The target is immunity protein 10 of a polymorphic toxin system from Nesterenkonia, possibly a single domain of it.

Target sequence: MEALFSRHYVEWGDYEEVDDEVSRFFVVMGNFDCHGLQYRVEETQDEVAVAVITGTREGVNECTEEAVLGAIDVELENPVGVRDVVDLSQRL

Starting nanobody, numbered sequentially along the chain: QVQLQESGGGLVQPGGSLRLSCAASGTDFSKNVMGWYRQAPGKERELVASIFSNGNTYYAESVEGRFTISRDNVKNTLYLQMNSLKPEDTAMYYCRDENTRSWGQGTQVTVSS

In silico complex, binder last:
Amino acid sequence: MEALFSRHYVEWGDYEEVDDEVSRFFVVMGNFDCHGLQYRVEETQDEVAVAVITGTREGVNECTEEAVLGAIDVELENPVGVRDVVDLSQRL
Amino acid sequence: QVQLQESGGGLVQPGGSLRLSCAASGTDFSKNVMGWYRQAPGKERELVASIFSNGNTYYAESVEGRFTISRDNVKNTLYLQMNSLKPEDTAMYYCRDENTRSWGQGTQVTVSS
């Protein structure tokens, strides 16, 4: 897992099912040279709850303010199926 | 293969308007997250606006209230309506399909007296 500093949750905007085991979540983030992504996921029978975390990469001294749309692949224990996909960060 | 073709750029005076279009093919357009980026000479490419599959939008602070992103899922075309243009908006504008990570070739917007 990549080390990130000044970590905080960011609300994700959308997702796509890449396959049965992986769903990709889209977030607005800072530029990729300076910023990275991590995730937390909690699965129940009714929900897939995902929180996306952003932070500053190790060894980066200055960050420009440009935003990009980033994506992070989230590993799931079960296919999304009929479950609701919700933002876990809203509960933390 | 995914193809994205931007059009609608040009030279306009400050305060003017332009409407950019991006015709998409080879992708599942209506389900994808689409975005407009821009790059001025010597600067990093930056996100200007995004439209998500559920219709929600994001705008960079520098353009909010002046630019409007929209899509036509019948024509597989992404739009950017740019109003109240400023010299700072001068850049090459690129369409992106975020799901396929594909870029268009860009269209130049120049805002100058």

All structures and binding outcomes here are computed predictions, not measurements.

Q: The starting nanobody is the first parent, the design to beat. Its CDR3 residue Asn99 hydrogen-bonds to target Glu16 and lies against target Phe26. What does Asn99→Arg do?

A: The variant is predicted to bind more weakly. Arg99 only grazes target Glu16 and Arg24, and the hydrogen bond is gone. Repulsion from Arg24 may offset any attraction to Glu16.

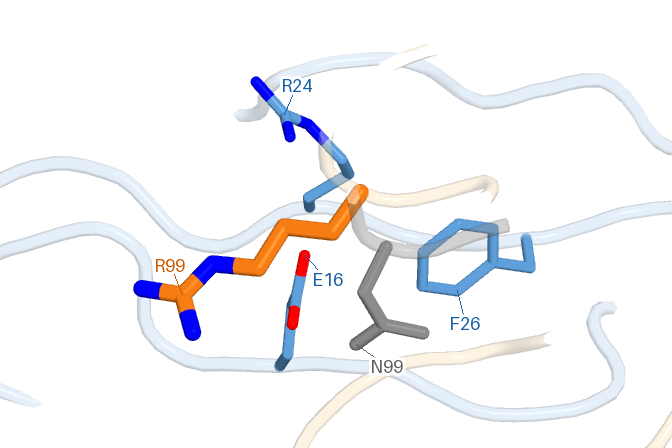
Asn99→Arg near target Glu16, Arg24 and Phe26, with the old side chain gray, the new one orange and target residues blue. Only one of the repeated predictions is pictured each time, with dashes for its possible hydrogen bonds; only those that persist from model to model count as bonds in the text.

Q: In the nanobody, CDR1's Val33 touches target Asp14, Phe26 and Leu69, and CDR2's Ser53 hydrogen-bonds to Asp14. What follows from Val33→Ile with Ser53→Pro?

A: Together they are predicted to destabilize the complex greatly, leaving no reliable binding geometry. Proline lacks serine's hydrogen-bond donors, but neither mutation can be singled out.

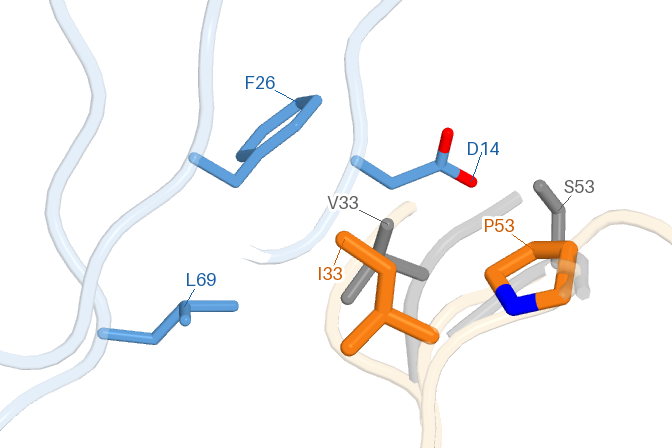
Val33→Ile and Ser53→Pro with target Asp14, Phe26 and Leu69.

Q: Ser53 bonds to target Asp14 through both backbone and side chain. How does Ser53→Arg fare?

A: It is predicted to diminish binding. Arg53 keeps the backbone bond, forms a salt bridge with Asp14 and hydrogen-bonds to the backbone of target Tyr15, while the binder's Val33 loses Asp14. These mostly favorable contacts do not explain the result.

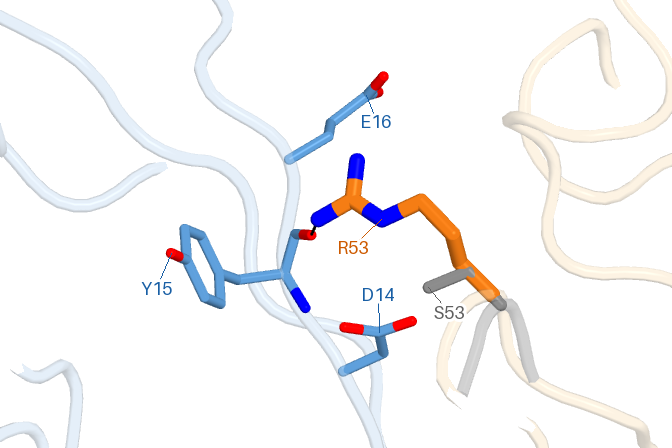
Ser53→Arg with target Asp14, Tyr15 and Glu16.

Q: CDR2's Phe52 covers target Gly13, Asp14 and Leu69, sharing the last two with Val33. What about Val33→Ala with Phe52→Leu?

A: This variant is predicted to bind far more weakly and cannot be placed with confidence. Shrinking both side chains may leave a shared surface unfilled.

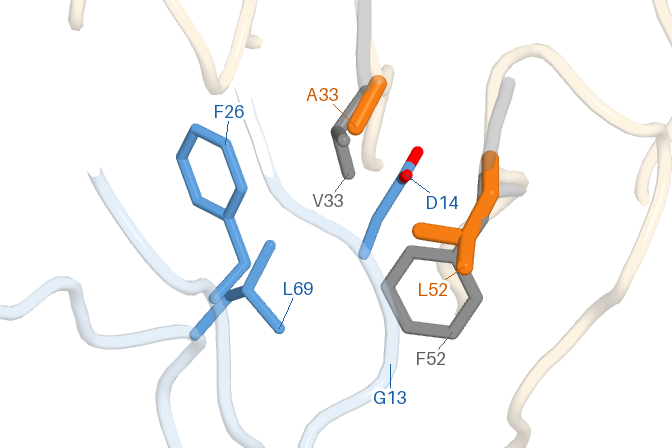
Val33→Ala and Phe52→Leu overlaid on the parent's pose, with target Gly13, Asp14, Phe26 and Leu69.

Q: CDR2's Tyr58 rests on target Val28, and Asn99 meets target Glu16 and Phe26. What is the effect of Tyr58→Trp with Asn99→His?

A: The pair is predicted to destabilize the complex. His99 preserves asparagine's contacts, and Trp58 adds target Ala67 to Val28, so the contacts offer no clear reason.

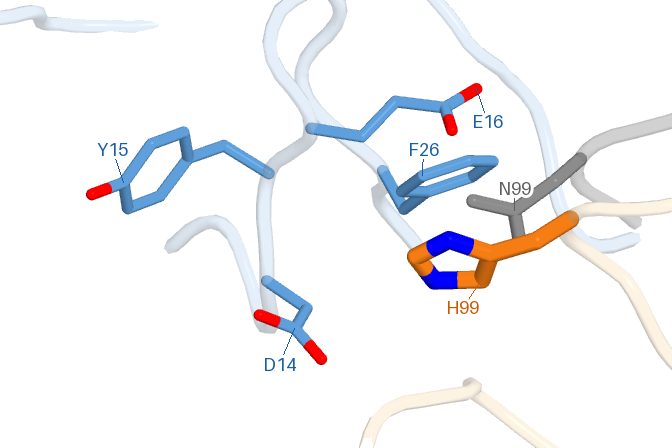
Asn99→His with target Asp14, Tyr15, Glu16 and Phe26.

Q: CDR3's Glu98 lies against target Phe26 and Leu69, and Asn99 bonds to target Glu16. What happens with Glu98→Met and Asn99→Ile?

A: Predicted binding is about the same, and the parent stays. The nanobody shifts, with Met98 meeting target Val68 and Leu69 and Ile99 just brushing Leu69. Its framework Tyr37 moves a hydrogen bond from the target backbone at Leu69 to Ala67. New nonpolar contacts may balance the lost Glu16 bond.

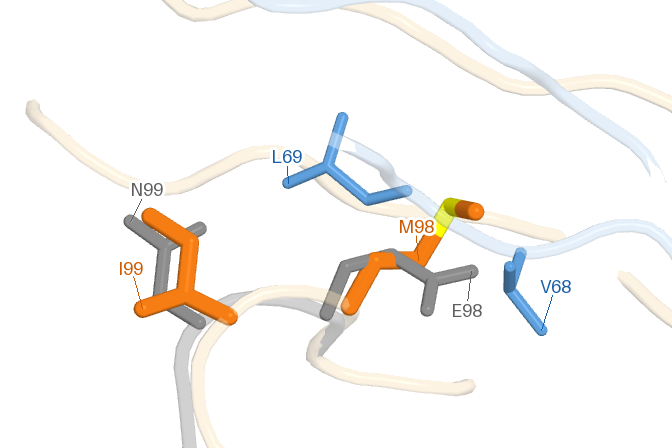
Glu98→Met and Asn99→Ile with target Val68 and Leu69, the parent overlaid on the new pose.

Q: Phe52 and Glu98 both touch target Leu69. How does Phe52→Tyr with Glu98→Lys compare?

A: It is predicted to diminish binding sharply, and no dependable pose emerges. The added hydroxyl, the reversed charge or both could be responsible.

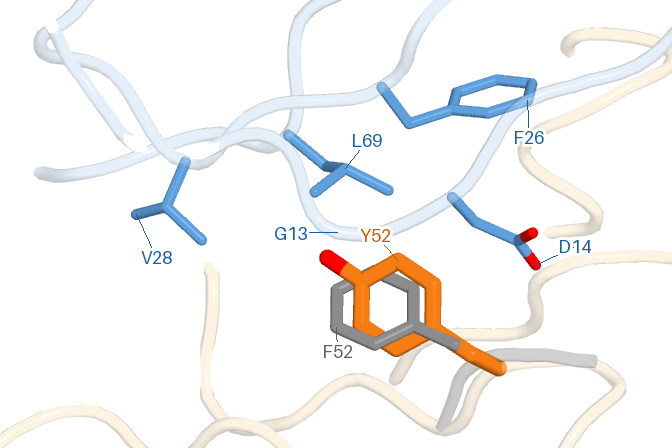
Phe52→Tyr overlaid on the parent's pose, with target Gly13, Asp14, Phe26, Val28 and Leu69.

Q: Val33 and Phe52 both contact target Asp14 and Leu69. What comes of Val33→Glu with Phe52→Trp?

A: The variant is predicted to bind much more weakly, with its placement uncertain. Glutamate may be repelled by Asp14, and tryptophan may crowd the site.

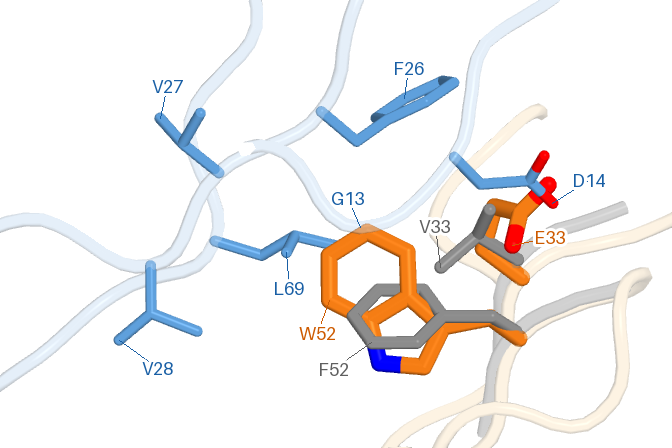
Val33→Glu and Phe52→Trp with target Gly13, Asp14, Phe26, Val27, Val28 and Leu69.

Q: CDR1's Ser30 makes no lasting contact with the target. What does Ser30→Arg do?

A: It leaves predicted binding essentially unchanged and is not kept. Arg30 finds no steady partner either, so its charge probably contributes little.

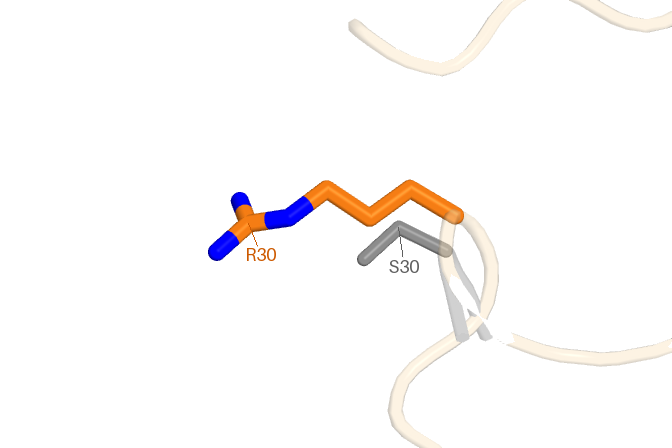
Ser30→Arg, with no target residue close enough to show.

Q: Phe52 lies over target Gly13, Asp14 and Leu69, while Asn99 bonds to target Glu16. What of Phe52→Leu with Asn99→Asp?

A: These mutations are predicted to destabilize the complex severely, and no trustworthy pose remains. Aspartate could repel Glu16, though losing the aromatic ring may matter as much.

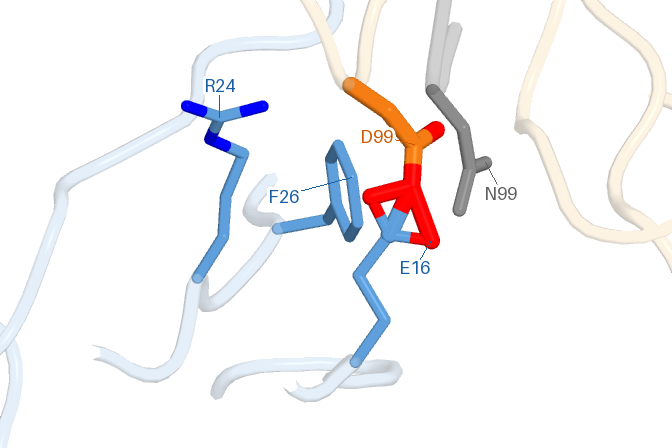
Asn99→Asp with target Glu16, Arg24 and Phe26.

Q: Phe52 touches target Gly13, Asp14 and Leu69, and Tyr58 touches target Val28. How does Phe52→Leu fare with Tyr58→Gly?

A: The combination is predicted to diminish binding greatly, leaving the pose unresolved. Removing two rings probably strips away much of CDR2's packing surface.

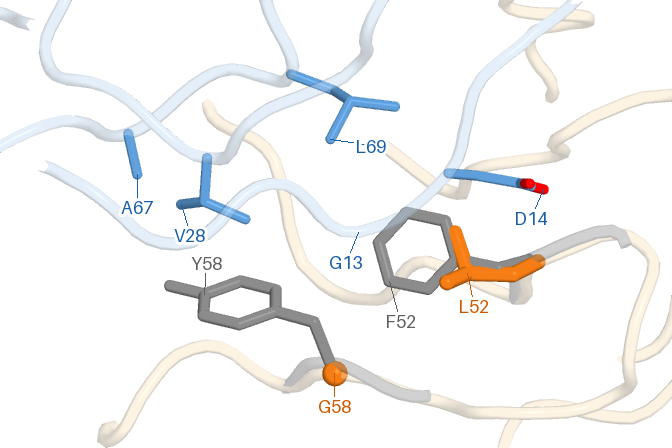
Phe52→Leu and Tyr58→Gly overlaid on the parent's pose, with target Gly13, Asp14, Val28, Ala67 and Leu69.

Q: With Tyr58 on target Val28 and Asn99 on target Glu16 and Phe26, what follows from Tyr58→Val and Asn99→His?

A: This variant is predicted to bind far more weakly and has no convincing pose. His99 cost less when paired with Trp58, which suggests that valine is too short or poorly shaped for position 58.

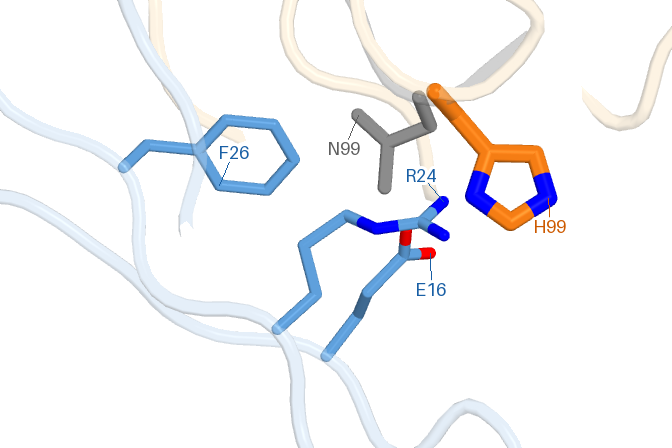
Asn99→His with target Glu16, Arg24 and Phe26.

Q: Ser53 hydrogen-bonds to target Asp14, and Tyr58 contacts only target Val28. What about Ser53→Pro with Tyr58→Leu?

A: The variant is predicted to bind more tightly and becomes the parent. Leu58 reaches target Glu11, Trp12, Gly13, Val27 and Val28, while Pro53 only skims Asp14. Elsewhere in the binder, Asn54 gains a hydrogen bond to the Gly13 backbone, Phe52 gains target Phe26, and Val33 largely disengages. Leucine may seat CDR2 more closely, although proline's share cannot be separated.

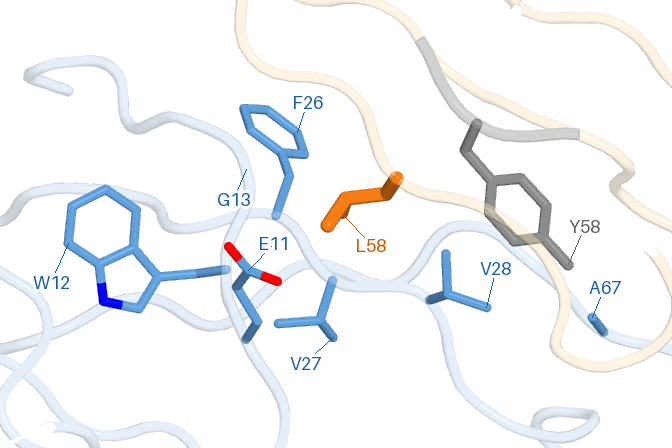
Tyr58→Leu with target Glu11, Trp12, Gly13, Phe26, Val27, Val28 and Ala67.

Q: In this parent, Val33 makes only glancing contact with target Leu69. What does Val33→Ile do?

A: It is predicted to boost binding and is carried forward. Ile33 reaches target Phe26, its extra carbon probably filling a gap. The binder's Asn56 gains contact with target Asp14, while Asn54 loses two hydrogen bonds. Ile33 and Pro53 fared very poorly alongside Tyr58, so their effect appears to depend on position 58.

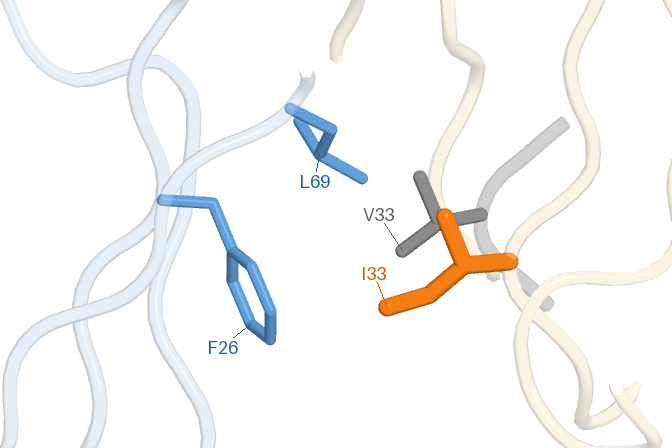
Val33→Ile with target Phe26 and Leu69.

Q: In CDR2, Thr57 has no stable target contact and Tyr59 just brushes target Val28. What is the effect of Thr57→Ile with Tyr59→Leu?

A: They are predicted to destabilize the complex. Neither position gains contacts, and the binder's Asn54 recovers its two bonds as Asn56 leaves target Asp14. This does not account for the decline, which may arise within the nanobody.

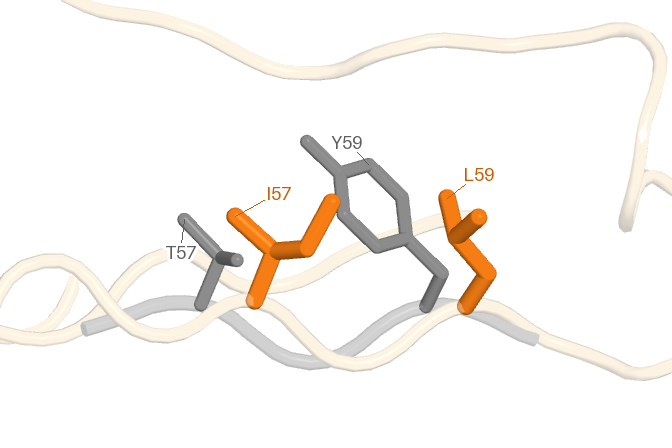
Thr57→Ile and Tyr59→Leu, with no target residue close enough to show.

Q: Phe52 now meets target Asp14 and Phe26, and Leu58 meets target Gly13, Phe26, Val27 and Val28. How do Phe52→His and Leu58→Ala fare?

A: The variant is predicted to bind much more weakly, with no credible pose. A more polar ring and a much shorter side chain probably give up too much hydrophobic contact.

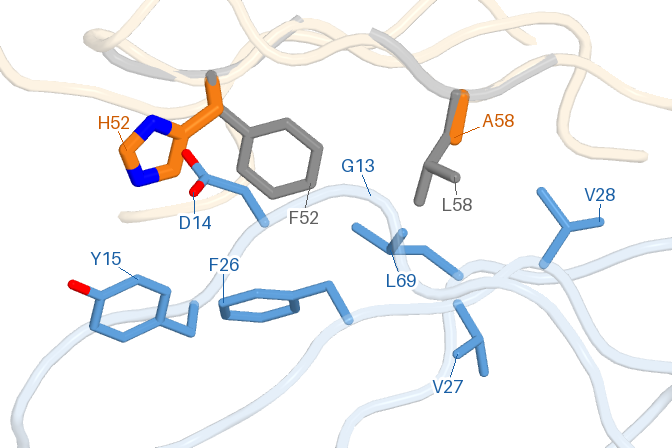
Phe52→His and Leu58→Ala overlaid on the parent's pose, with target Gly13, Asp14, Tyr15, Phe26, Val27, Val28 and Leu69.

Q: CDR1's Phe29 has no persistent target contact, and CDR2's Ser50 grazes target Leu69. What comes of Phe29→Tyr with Ser50→Val?

A: The pair is predicted to stabilize the complex, giving a new parent. Val50 settles against Leu69, and the binder's Asn54 regains its bonds to target Gly13 and Asp14. Valine's nonpolar fit is a plausible cause, but an indirect effect of Tyr29, still without steady contact, cannot be excluded.

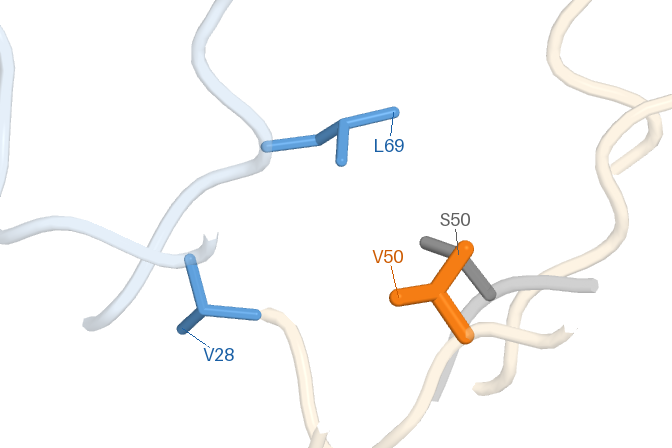
Ser50→Val with target Val28 and Leu69.

Q: CDR2's Asn56 hydrogen-bonds to the backbone of target Gly13, and Glu98 touches target Leu69. What happens with Asn56→Asp and Glu98→Pro?

A: They are predicted to diminish binding severely, and the pose becomes unreliable. Aspartate replaces a hydrogen-bond donor with a negative charge near an acidic stretch of the target, and proline may distort CDR3. Either could be the cause.

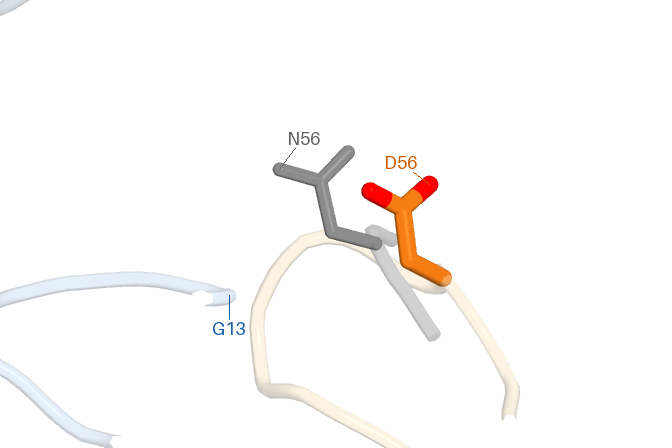
Asn56→Asp with target Gly13.

Q: Val50 sits against target Leu69. What does Val50→Leu do?

A: Predicted binding hardly changes, so valine stays. Leu50 touches target Val28 and Leu69 only lightly, suggesting that extra length brings no better fit.

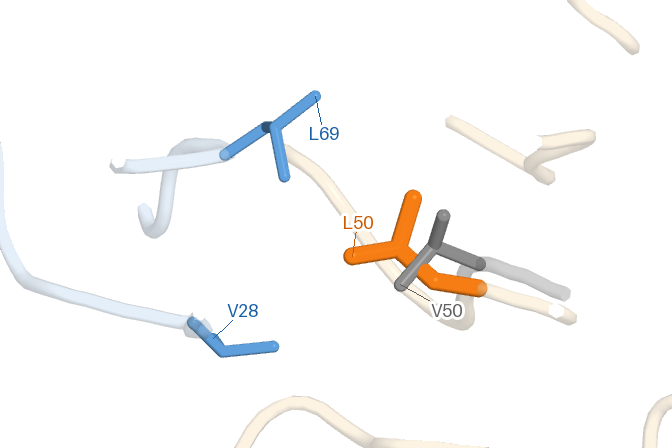
Val50→Leu with target Val28 and Leu69.

The best design carries Phe29→Tyr, Val33→Ile, Ser50→Val, Ser53→Pro and Tyr58→Leu. It is predicted to bind far more tightly than the starting nanobody, with a confidently modelled interface.

Final sequence: QVQLQESGGGLVQPGGSLRLSCAASGTDYSKNIMGWYRQAPGKERELVAVIFPNGNTLYAESVEGRFTISRDNVKNTLYLQMNSLKPEDTAMYYCRDENTRSWGQGTQVTVSS

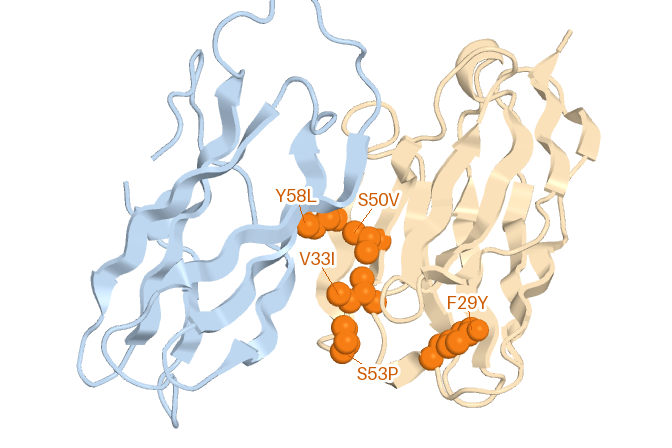
The whole final complex, with the target pale blue, the nanobody pale orange and the side chains that differ from the start as orange spheres.

For this target, the predictions favor nonpolar side chains fitted to its strand residues Phe26, Val27, Val28 and Leu69. In the binder, that means leucine at 58 spanning target Gly13, Val27 and Val28, isoleucine at 33 against Phe26 once Leu58 is present, and valine or leucine at 50 by Leu69. Phe52 is best retained, since every variant replacing it fared far worse, though each had a second mutation. Framework Leu47, never varied, covers target Val28 and Ala67 through Leu69, and pairs backbone to backbone with Ala67.

Around target Gly13 and Asp14, the predictions favor neutral hydrogen bonding from the binder's Asn54 and Asn56, with proline accepted at 53 alongside Leu58. They disfavor arginine at 53 or 99, even where it makes a salt bridge. On the evidence of paired mutations only, they also disfavor small side chains at 58, acidic ones at 33, 56 or 99, and lysine or proline at 98.